# Antibody Fv mutations against a bacterial IPT/TIG domain-containing protein

Target sequence: MDFVLTSGDQAVFNPGFAPAIVVAPAGVLTGSGSATVSGLPVCVQGDEVSVVVTAAYTTPTFPQPGAGILTITGLAPDQVATMSTSGGRPVLLKGSTFQARMQVVAPASNPSSVDTVPVYSGAGTFITSNTVTRAG

Starting Fv: VH: QVQLVESGGGVVQPGRSLRLSCAASGFTEIVLSNHWVRQAPGKGLEWVAVIYLITGHKYYADSVKGRFTISRDNSKNTLYLQMNSLRAEDTAVYYCARTIFTLEIFSRAFPIWGQGTMVTVSS VL: DIQMTQSPSTLSASVGDRVTITCRASQSVRDYLAWYQQKPGKAPKLLIYKASTLKSGVPLRFSGSGSGTEFTLTISSLQPDDFATYYCQQNLLGYTFGQGTKVEIK

Structure prediction before any mutation:
Amino acid sequence: MDFVLTSGDQAVFNPGFAPAIVVAPAGVLTGSGSATVSGLPVCVQGDEVSVVVTAAYTTPTFPQPGAGILTITGLAPDQVATMSTSGGRPVLLKGSTFQARMQVVAPASNPSSVDTVPVYSGAGTFITSNTVTRAG
Amino acid sequence: QVQLVESGGGVVQPGRSLRLSCAASGFTEIVLSNHWVRQAPGKGLEWVAVIYLITGHKYYADSVKGRFTISRDNSKNTLYLQMNSLRAEDTAVYYCARTIFTLEIFSRAFPIWGQGTMVTVSS
Amino acid sequence: DIQMTQSPSTLSASVGDRVTITCRASQSVRDYLAWYQQKPGKAPKLLIYKASTLKSGVPLRFSGSGSGTEFTLTISSLQPDDFATYYCQQNLLGYTFGQGTKVEIK
Repeated sequence: MDFVLTSGDQAVFNPGFAPAIVVAPAGVLTGSGSATVSGLPVCVQGDEVSVVVTAAYTTPTFPQPGAGILTITGLAPDQVATMSTSGGRPVLLKGSTFQARMQVVAPASNPSSVDTVPVYSGAGTFITSNTVTRAG
Repeated sequence: QVQLVESGGGVVQPGRSLRLSCAASGFTEIVLSNHWVRQAPGKGLEWVAVIYLITGHKYYADSVKGRFTISRDNSKNTLYLQMNSLRAEDTAVYYCARTIFTLEIFSRAFPIWGQGTMVTVSS
Repeated sequence: DIQMTQSPSTLSASVGDRVTITCRASQSVRDYLAWYQQKPGKAPKLLIYKASTLKSGVPLRFSGSGSGTEFTLTISSLQPDDFATYYCQQNLLGYTFGQGTKVEIK
């Protein structure tokens, strides 16, 4: 049992994408469920794919910042309802932590070289304005 | 409304020291790095030093390495350049500048500059 | 270290002229190239970043092109406000300015 995610809820990416440090705004979920909470469509499994965020990053070796694209790559079991659906898809729950990646689009650097790592892995959490409606 | 203001310039003898300050106000953007850039009278721009805010790394142009120190006081939102063992060749207008992160477009360019402070090292 | 060389060093032009300034890097800087305008007694002003992206508020007569080692700033029809010194800057590996190009009234 946890709070149901609704359209407009946030995906907050942790700054640690070791060895990279990431600076980014929260992503925004677009809910596609048929049910609503306080007039907002619920989020269902698959809606997390809509979260795409531009980020700056550095590493200890490459302090001149680069840029990447943050996406959610996997939900925790407690973020997907097992007994609640909307339109035949499980509803999304706040839960614990999701898995994330940052695909590098502009490499970080130092005075002599550029970062050659194409992808960094990390995690994040959801934040919801829903304080009342829970599901399982 | 975003503003950088340099201070601490003046006339000094060779071998002496001077500390420049750069006060920042009106910023709501994420700042990634702070820079000092100088321009000798009638000459071009020369990059001097950077401090990267996320990692704390500092880098210097070869012409000032070992003599100049860049630093920042986060509580006062102020950037410093400590200049030791000054030489006539250090005579210049000194600008502070910033790189910022915007949500739409990444850039390493310097969109924000101060007005400059003059340092004259007479020999 | 990456060296940046601008040409020409000085350029005389009339209002309405098409002006082209070139910038050459000693090694590839990809598209990590900025252009600045500076008027006497003033701080530099950013015009173009990432080789070709015009900063918000900069007139559309300014454009940038190139990648790797060769870059061009173009002013399609020179205006009185455009008489200034122009600098390129690489920002891939550290920060290096070109020596500047002064655009003067003919």

The site is largely nonpolar and rich in proline and alanine. The heavy chain covers target I21–P25, T54–A56 and P60–A67, the light chain lies along target S109–V114, and both reach target Q64. Numbering is sequential along each chain, and residues not marked heavy or light belong to the target.

Every structure and binding outcome here is computed, not measured. Each mutant is built on the baseline, the best design so far.

## Light R30L + L93I

Light R30 grazes P107 and V114, and light L93 packs against P111, S112 and S113. Predicted recognition of the target is far poorer than in the baseline. No reliable pose emerges, so neither mutation can be singled out.

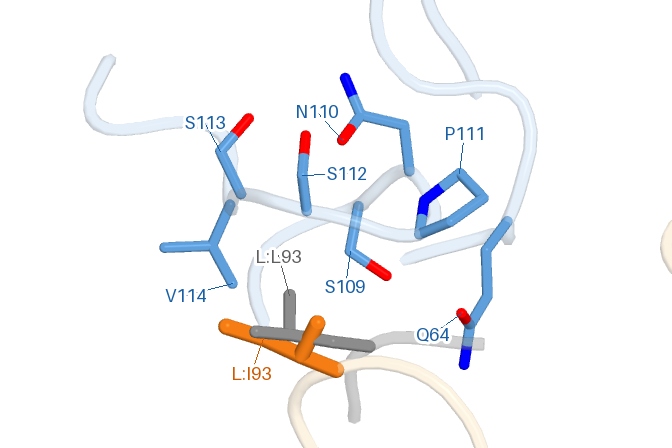
Light L93I near target P111–S113, with the old side chain gray, the new one orange and target residues blue. Each close-up shows one of several predicted models, with close polar atoms joined by dashes; a bond that most other predictions lack is treated as absent in the text.

## Heavy R108F + light L92D + Y95Q

Heavy R108 packs against Q64 and hydrogen-bonds to S109 and the P65 and P107 backbones. Light L92 touches V114 and bonds through its backbone to S109, while light Y95 packs against and bonds to Q64. The mutant is expected to bind much less tightly. Its placement is uncertain, but phenylalanine cannot replace arginine's hydrogen bonds, which may contribute.

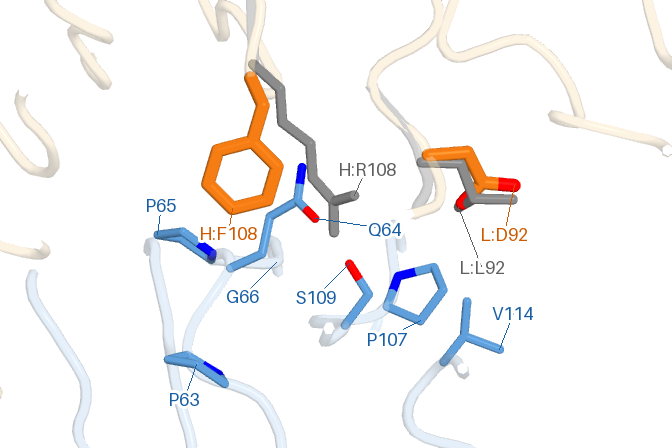
Heavy R108F + light L92D, laid onto the baseline pose near target Q64, P65, P107 and S109.

## Light L92R + G94S

The backbones of light L92 and G94 bond to S109 and Q64, respectively. Carrying these mutations, the Fv is predicted to attach less firmly. Light R92 only brushes Q64 and S109, and light S94 makes no lasting contact. Light L93 also loses S112, and light Y95 its packing on Q64, suggesting that the loop shifts.

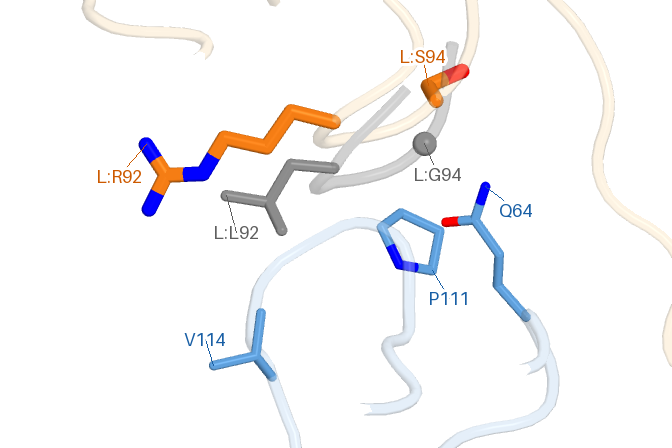
Light L92R + G94S near target Q64, P111 and V114.

## Heavy L103Y + I105E + light Y32F

Heavy L103 rests on P25, heavy I105 has no stable contact, and light Y32 skims A106 and P107. In predicted binding, this mutant is an improvement and becomes the baseline.

Heavy Y103 keeps P25, heavy E105 stays off the target, and heavy F101 loses T54. Light F32 now packs against A106 and P107, nonpolar residues that may suit a ring without a hydroxyl, though the gain belongs to the mutations as a set.

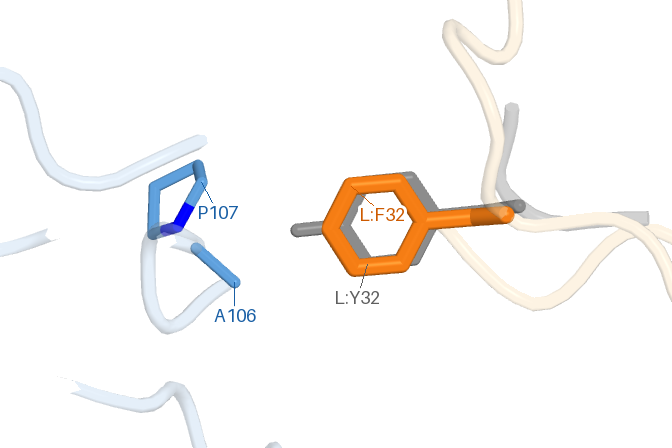
Light Y32F beside target A106 and P107.

## Heavy T55V + T102N

Heavy T55 lightly touches T58, T59 and P63, and heavy T102 has no consistent contact. Swapped into the baseline, the pair severely impairs predicted binding. No dependable pose results, and the sparse original contacts do not explain the loss.

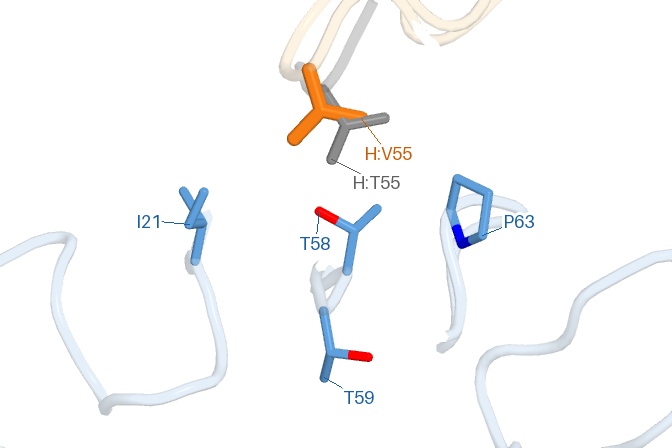
Heavy T55V, laid onto the baseline pose near target T58, T59 and P63.

## Heavy T55V + light K55Q

The same heavy T55 mutation is paired with one at light K55, which does not engage the target. Modelled recognition is again far poorer, with no settled pose. Suspicion falls on the shared T55V, which keeps threonine's shape but removes its hydroxyl.

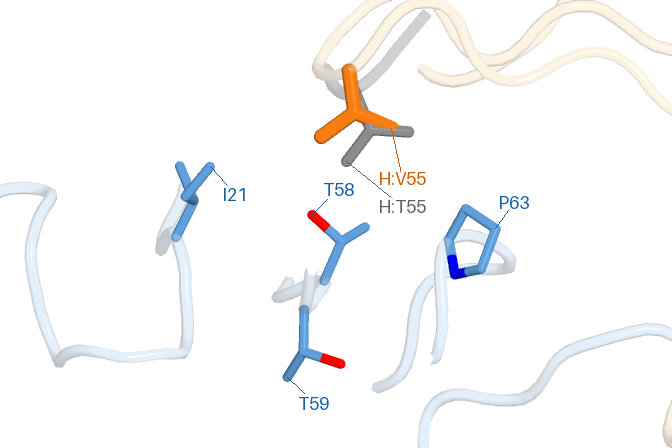
Heavy T55V, laid onto the baseline pose beside target I21, T58, T59 and P63.

## Heavy F106L + light N91T

Heavy F106 lies over P65, G66 and A67, and the light N91 backbone bonds to Q64. The mutant is expected to bind less tightly.

Heavy L106 touches T54, A67 and V105 instead, and light T91 loses Q64. Heavy F101 regains T54, but heavy I54 loses I21, heavy H57 its bond to P60, and heavy R108 its bond to S109. Such scattered changes suggest that the Fv sits differently.

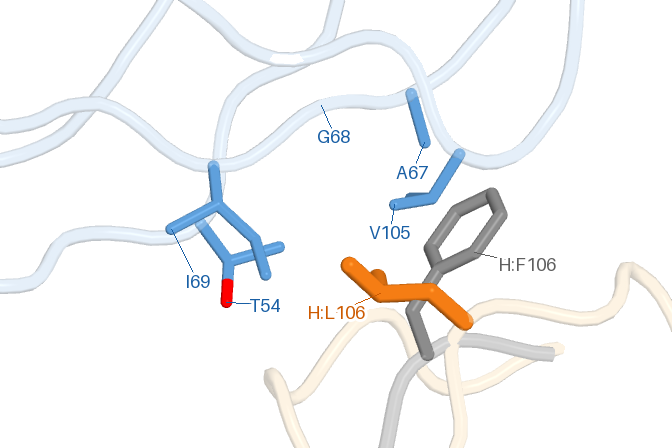
Heavy F106L near target T54, A67 and V105, with the baseline laid onto the new pose.

## Heavy F101T + light G94R

Heavy F101 covers P25, A55 and A56, and the light G94 backbone bonds to Q64. The Fv is predicted to attach far less firmly and finds no convincing pose. Threonine may leave the nonpolar patch bare, or arginine may crowd a position that suits glycine.

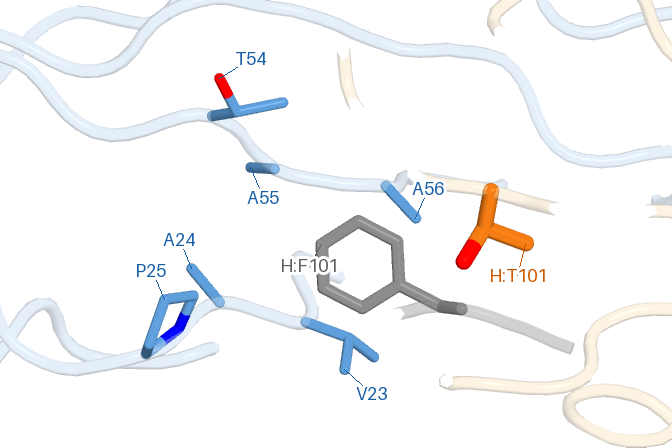
Heavy F101T near target P25, A55 and A56.

## Heavy E29H + T55V + T102N

Heavy E29 and T102 make no regular contact, while heavy T55 brushes T58, T59 and P63. In predicted binding, this is a large step backward, again without a reliable pose. Adding E29H does not rescue the other two mutations. T55V remains the common factor, although it is never tested alone.

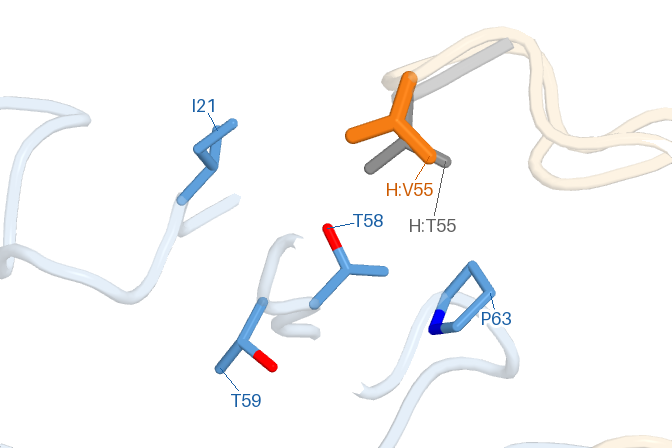
Heavy T55V, laid onto the baseline pose next to target T58, T59 and P63.

## Light L92F + Y95F

Light L92 meets S109 and V114, and light Y95 both packs against and bonds to Q64. The swap impairs modelled binding.

The new rings keep the packing on V114 and Q64, but both positions lose their hydrogen bonds. The bonds from heavy R108 to S109 and light G94 to Q64 also disappear. Packing alone seems insufficient in this polar part of the site.

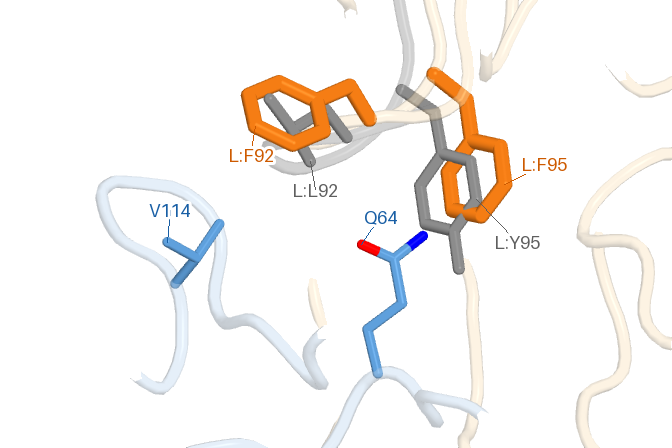
Light L92F + Y95F beside target Q64 and V114.

## Heavy H57V + light F32Y

Heavy H57 packs against P60 and P63 and bonds to the P60 backbone, while light F32 rests on A106 and P107. Predicted recognition is about equal to that of the baseline, which stays in place.

Heavy V57 keeps only P63, and light Y32 returns to a glancing contact. Unless the mutations offset each other, neither the P60 bond nor the closer packing of light F32 matters much.

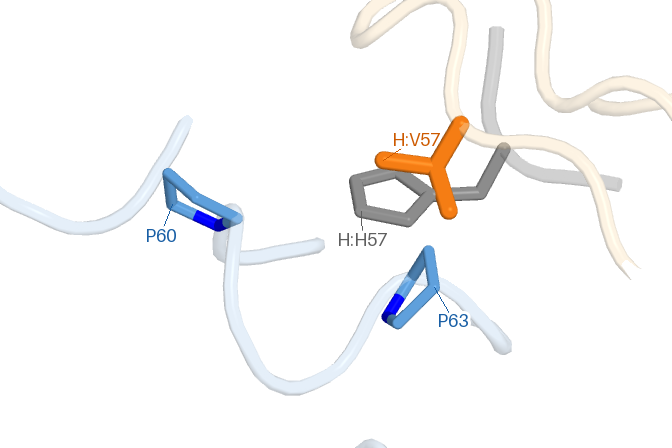
Heavy H57V beside target P60 and P63.

## Heavy Y59V + F101I + light L93M

Heavy Y59 touches P63 and P111, heavy F101 covers P25, A55 and A56, and light L93 meets S112 and S113. The mutant is expected to bind much less tightly and has no trustworthy pose. Aromatic rings stack well on proline, so removing both is a plausible cause, though light L93M may contribute.

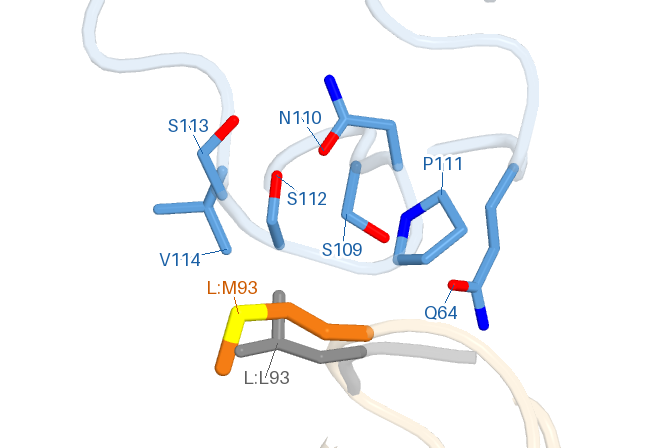
Light L93M along target S109–V114.

## Heavy H57G + Y103L + E104P

Heavy H57 contacts P60 and P63, heavy Y103 rests on P25, and heavy E104 has no stable contact. The Fv is predicted to attach less firmly.

Heavy G57 and P104 do not engage the target, heavy L103 only grazes T54, and heavy Y59 loses P111. Unlike valine, glycine offers nothing to pack against P63, and the new proline may reshape CDR-H3.

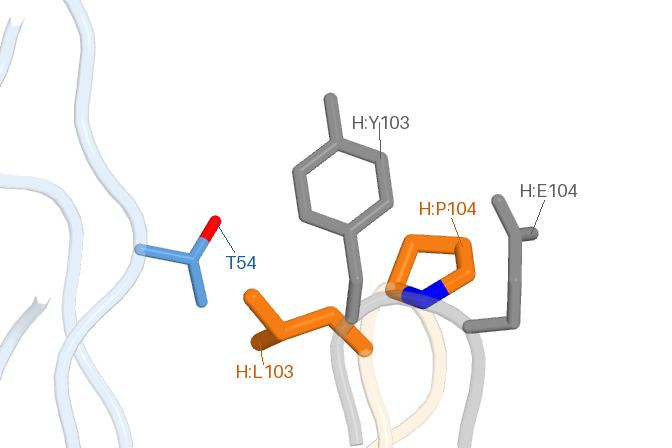
Heavy Y103L + E104P near target T54, with the baseline laid onto the new pose.

## Heavy Y52K + H57A

Heavy Y52 spans P63, Q64 and P65, and heavy H57 adjoins P60 and P63. For predicted binding, the pair is a major setback, with no credible pose. A charged lysine and a small alanine probably cover this proline-rich stretch poorly.

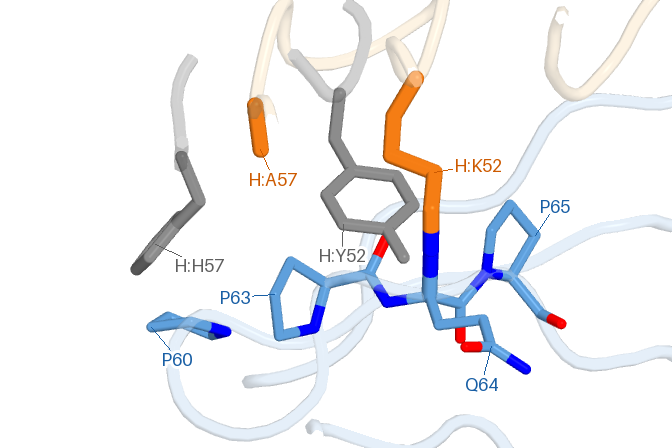
Heavy Y52K + H57A near target P60 and P63–P65.

## Heavy Y52I + light R30E

Heavy Y52 lies against P63–P65, and light R30 skims P107 and V114. These mutations weaken computed binding.

Heavy I52 keeps the same partners, and light E30 brushes only P107. Heavy T55 gains packing on T58 and heavy F101 on T54, but heavy I54 loses I21, heavy H57 its P60 bond, and heavy R108 its packing on Q64. Either the smaller side chain or the charge reversal could shift the fit.

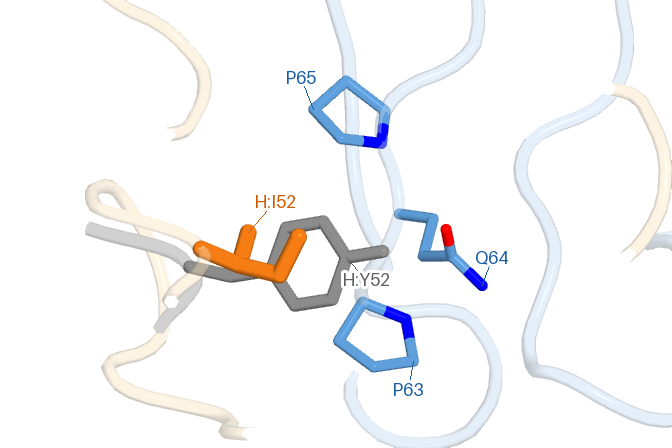
Heavy Y52I beside target P63, Q64 and P65.

## Heavy I54F + F106T + light Y95E

Heavy I54 touches I21 and V23, heavy F106 covers P65–A67, and light Y95 packs against and bonds to Q64. Predicted recognition roughly matches that of the baseline, which is retained.

Heavy F54 keeps only V23 and heavy T106 only A67, while light E95 still bonds to Q64. Together with the Y95F mutant, this suggests that the hydrogen bond matters more than the ring at light 95.

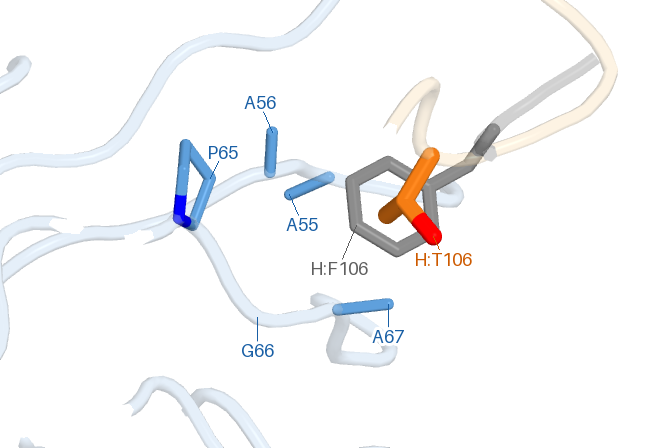
Heavy F106T near target P65, G66 and A67.

## Heavy P111Q + light K55Q

Neither heavy P111 nor light K55 makes a lasting contact with the target. With both mutated, the Fv is expected to bind more tightly, and this becomes the baseline.

Neither glutamine engages the target, although heavy Y103 gains A24. The effect is probably indirect, perhaps through how CDR-H3 is held. Light K55Q is tolerated here, which further implicates heavy T55V in their earlier pairing.

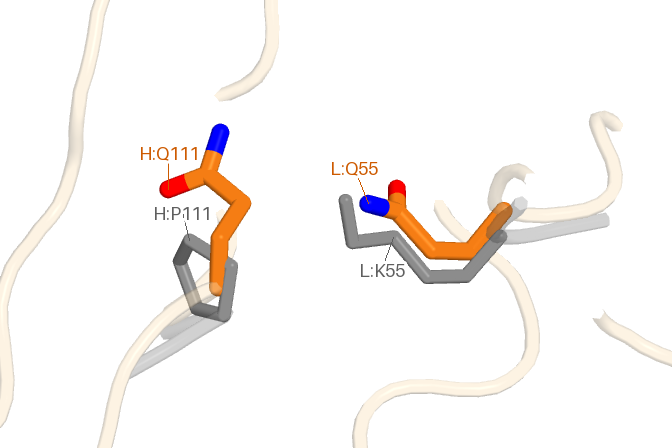
Heavy P111Q + light K55Q, with no target residue close enough to be drawn.

## The final design

The best design carries heavy L103Y + I105E + P111Q and light Y32F + K55Q. It is predicted to bind better than the starting Fv, with moderate confidence in the modelled interface.

Final Fv: VH: QVQLVESGGGVVQPGRSLRLSCAASGFTEIVLSNHWVRQAPGKGLEWVAVIYLITGHKYYADSVKGRFTISRDNSKNTLYLQMNSLRAEDTAVYYCARTIFTYEEFSRAFQIWGQGTMVTVSS VL: DIQMTQSPSTLSASVGDRVTITCRASQSVRDFLAWYQQKPGKAPKLLIYKASTLQSGVPLRFSGSGSGTEFTLTISSLQPDDFATYYCQQNLLGYTFGQGTKVEIK

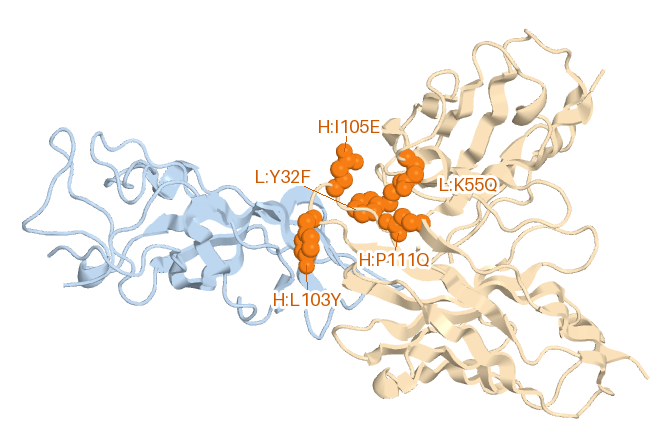
The final complex, with the target pale blue, the Fv pale orange and side chains that differ from the start as orange spheres.

## What the target wants

The predictions favor hydrogen bonds around target Q64 and S109. These come from heavy R108, the backbones of light N91, L92 and G94, and a polar side chain at light 95, either tyrosine or glutamate.

Around this center, they favor aromatic and aliphatic cover: heavy Y52 and Y59 on the P63 region, heavy F101 on A55 and A56, heavy Y103 on A24 and P25, and light L93 along P111–S113. Heavy 54, 57 and 106 and light 32 appear more flexible, and glutamines at heavy 111 and light 55 are favored together despite lying off the interface.

The predictions argue against heavy T55V, removing the rings at heavy 52, 59 or 101, stripping heavy 57 to glycine or alanine, and replacing heavy R108 or light 91–94. Since every mutant combines mutations, these preferences for individual positions remain inferences.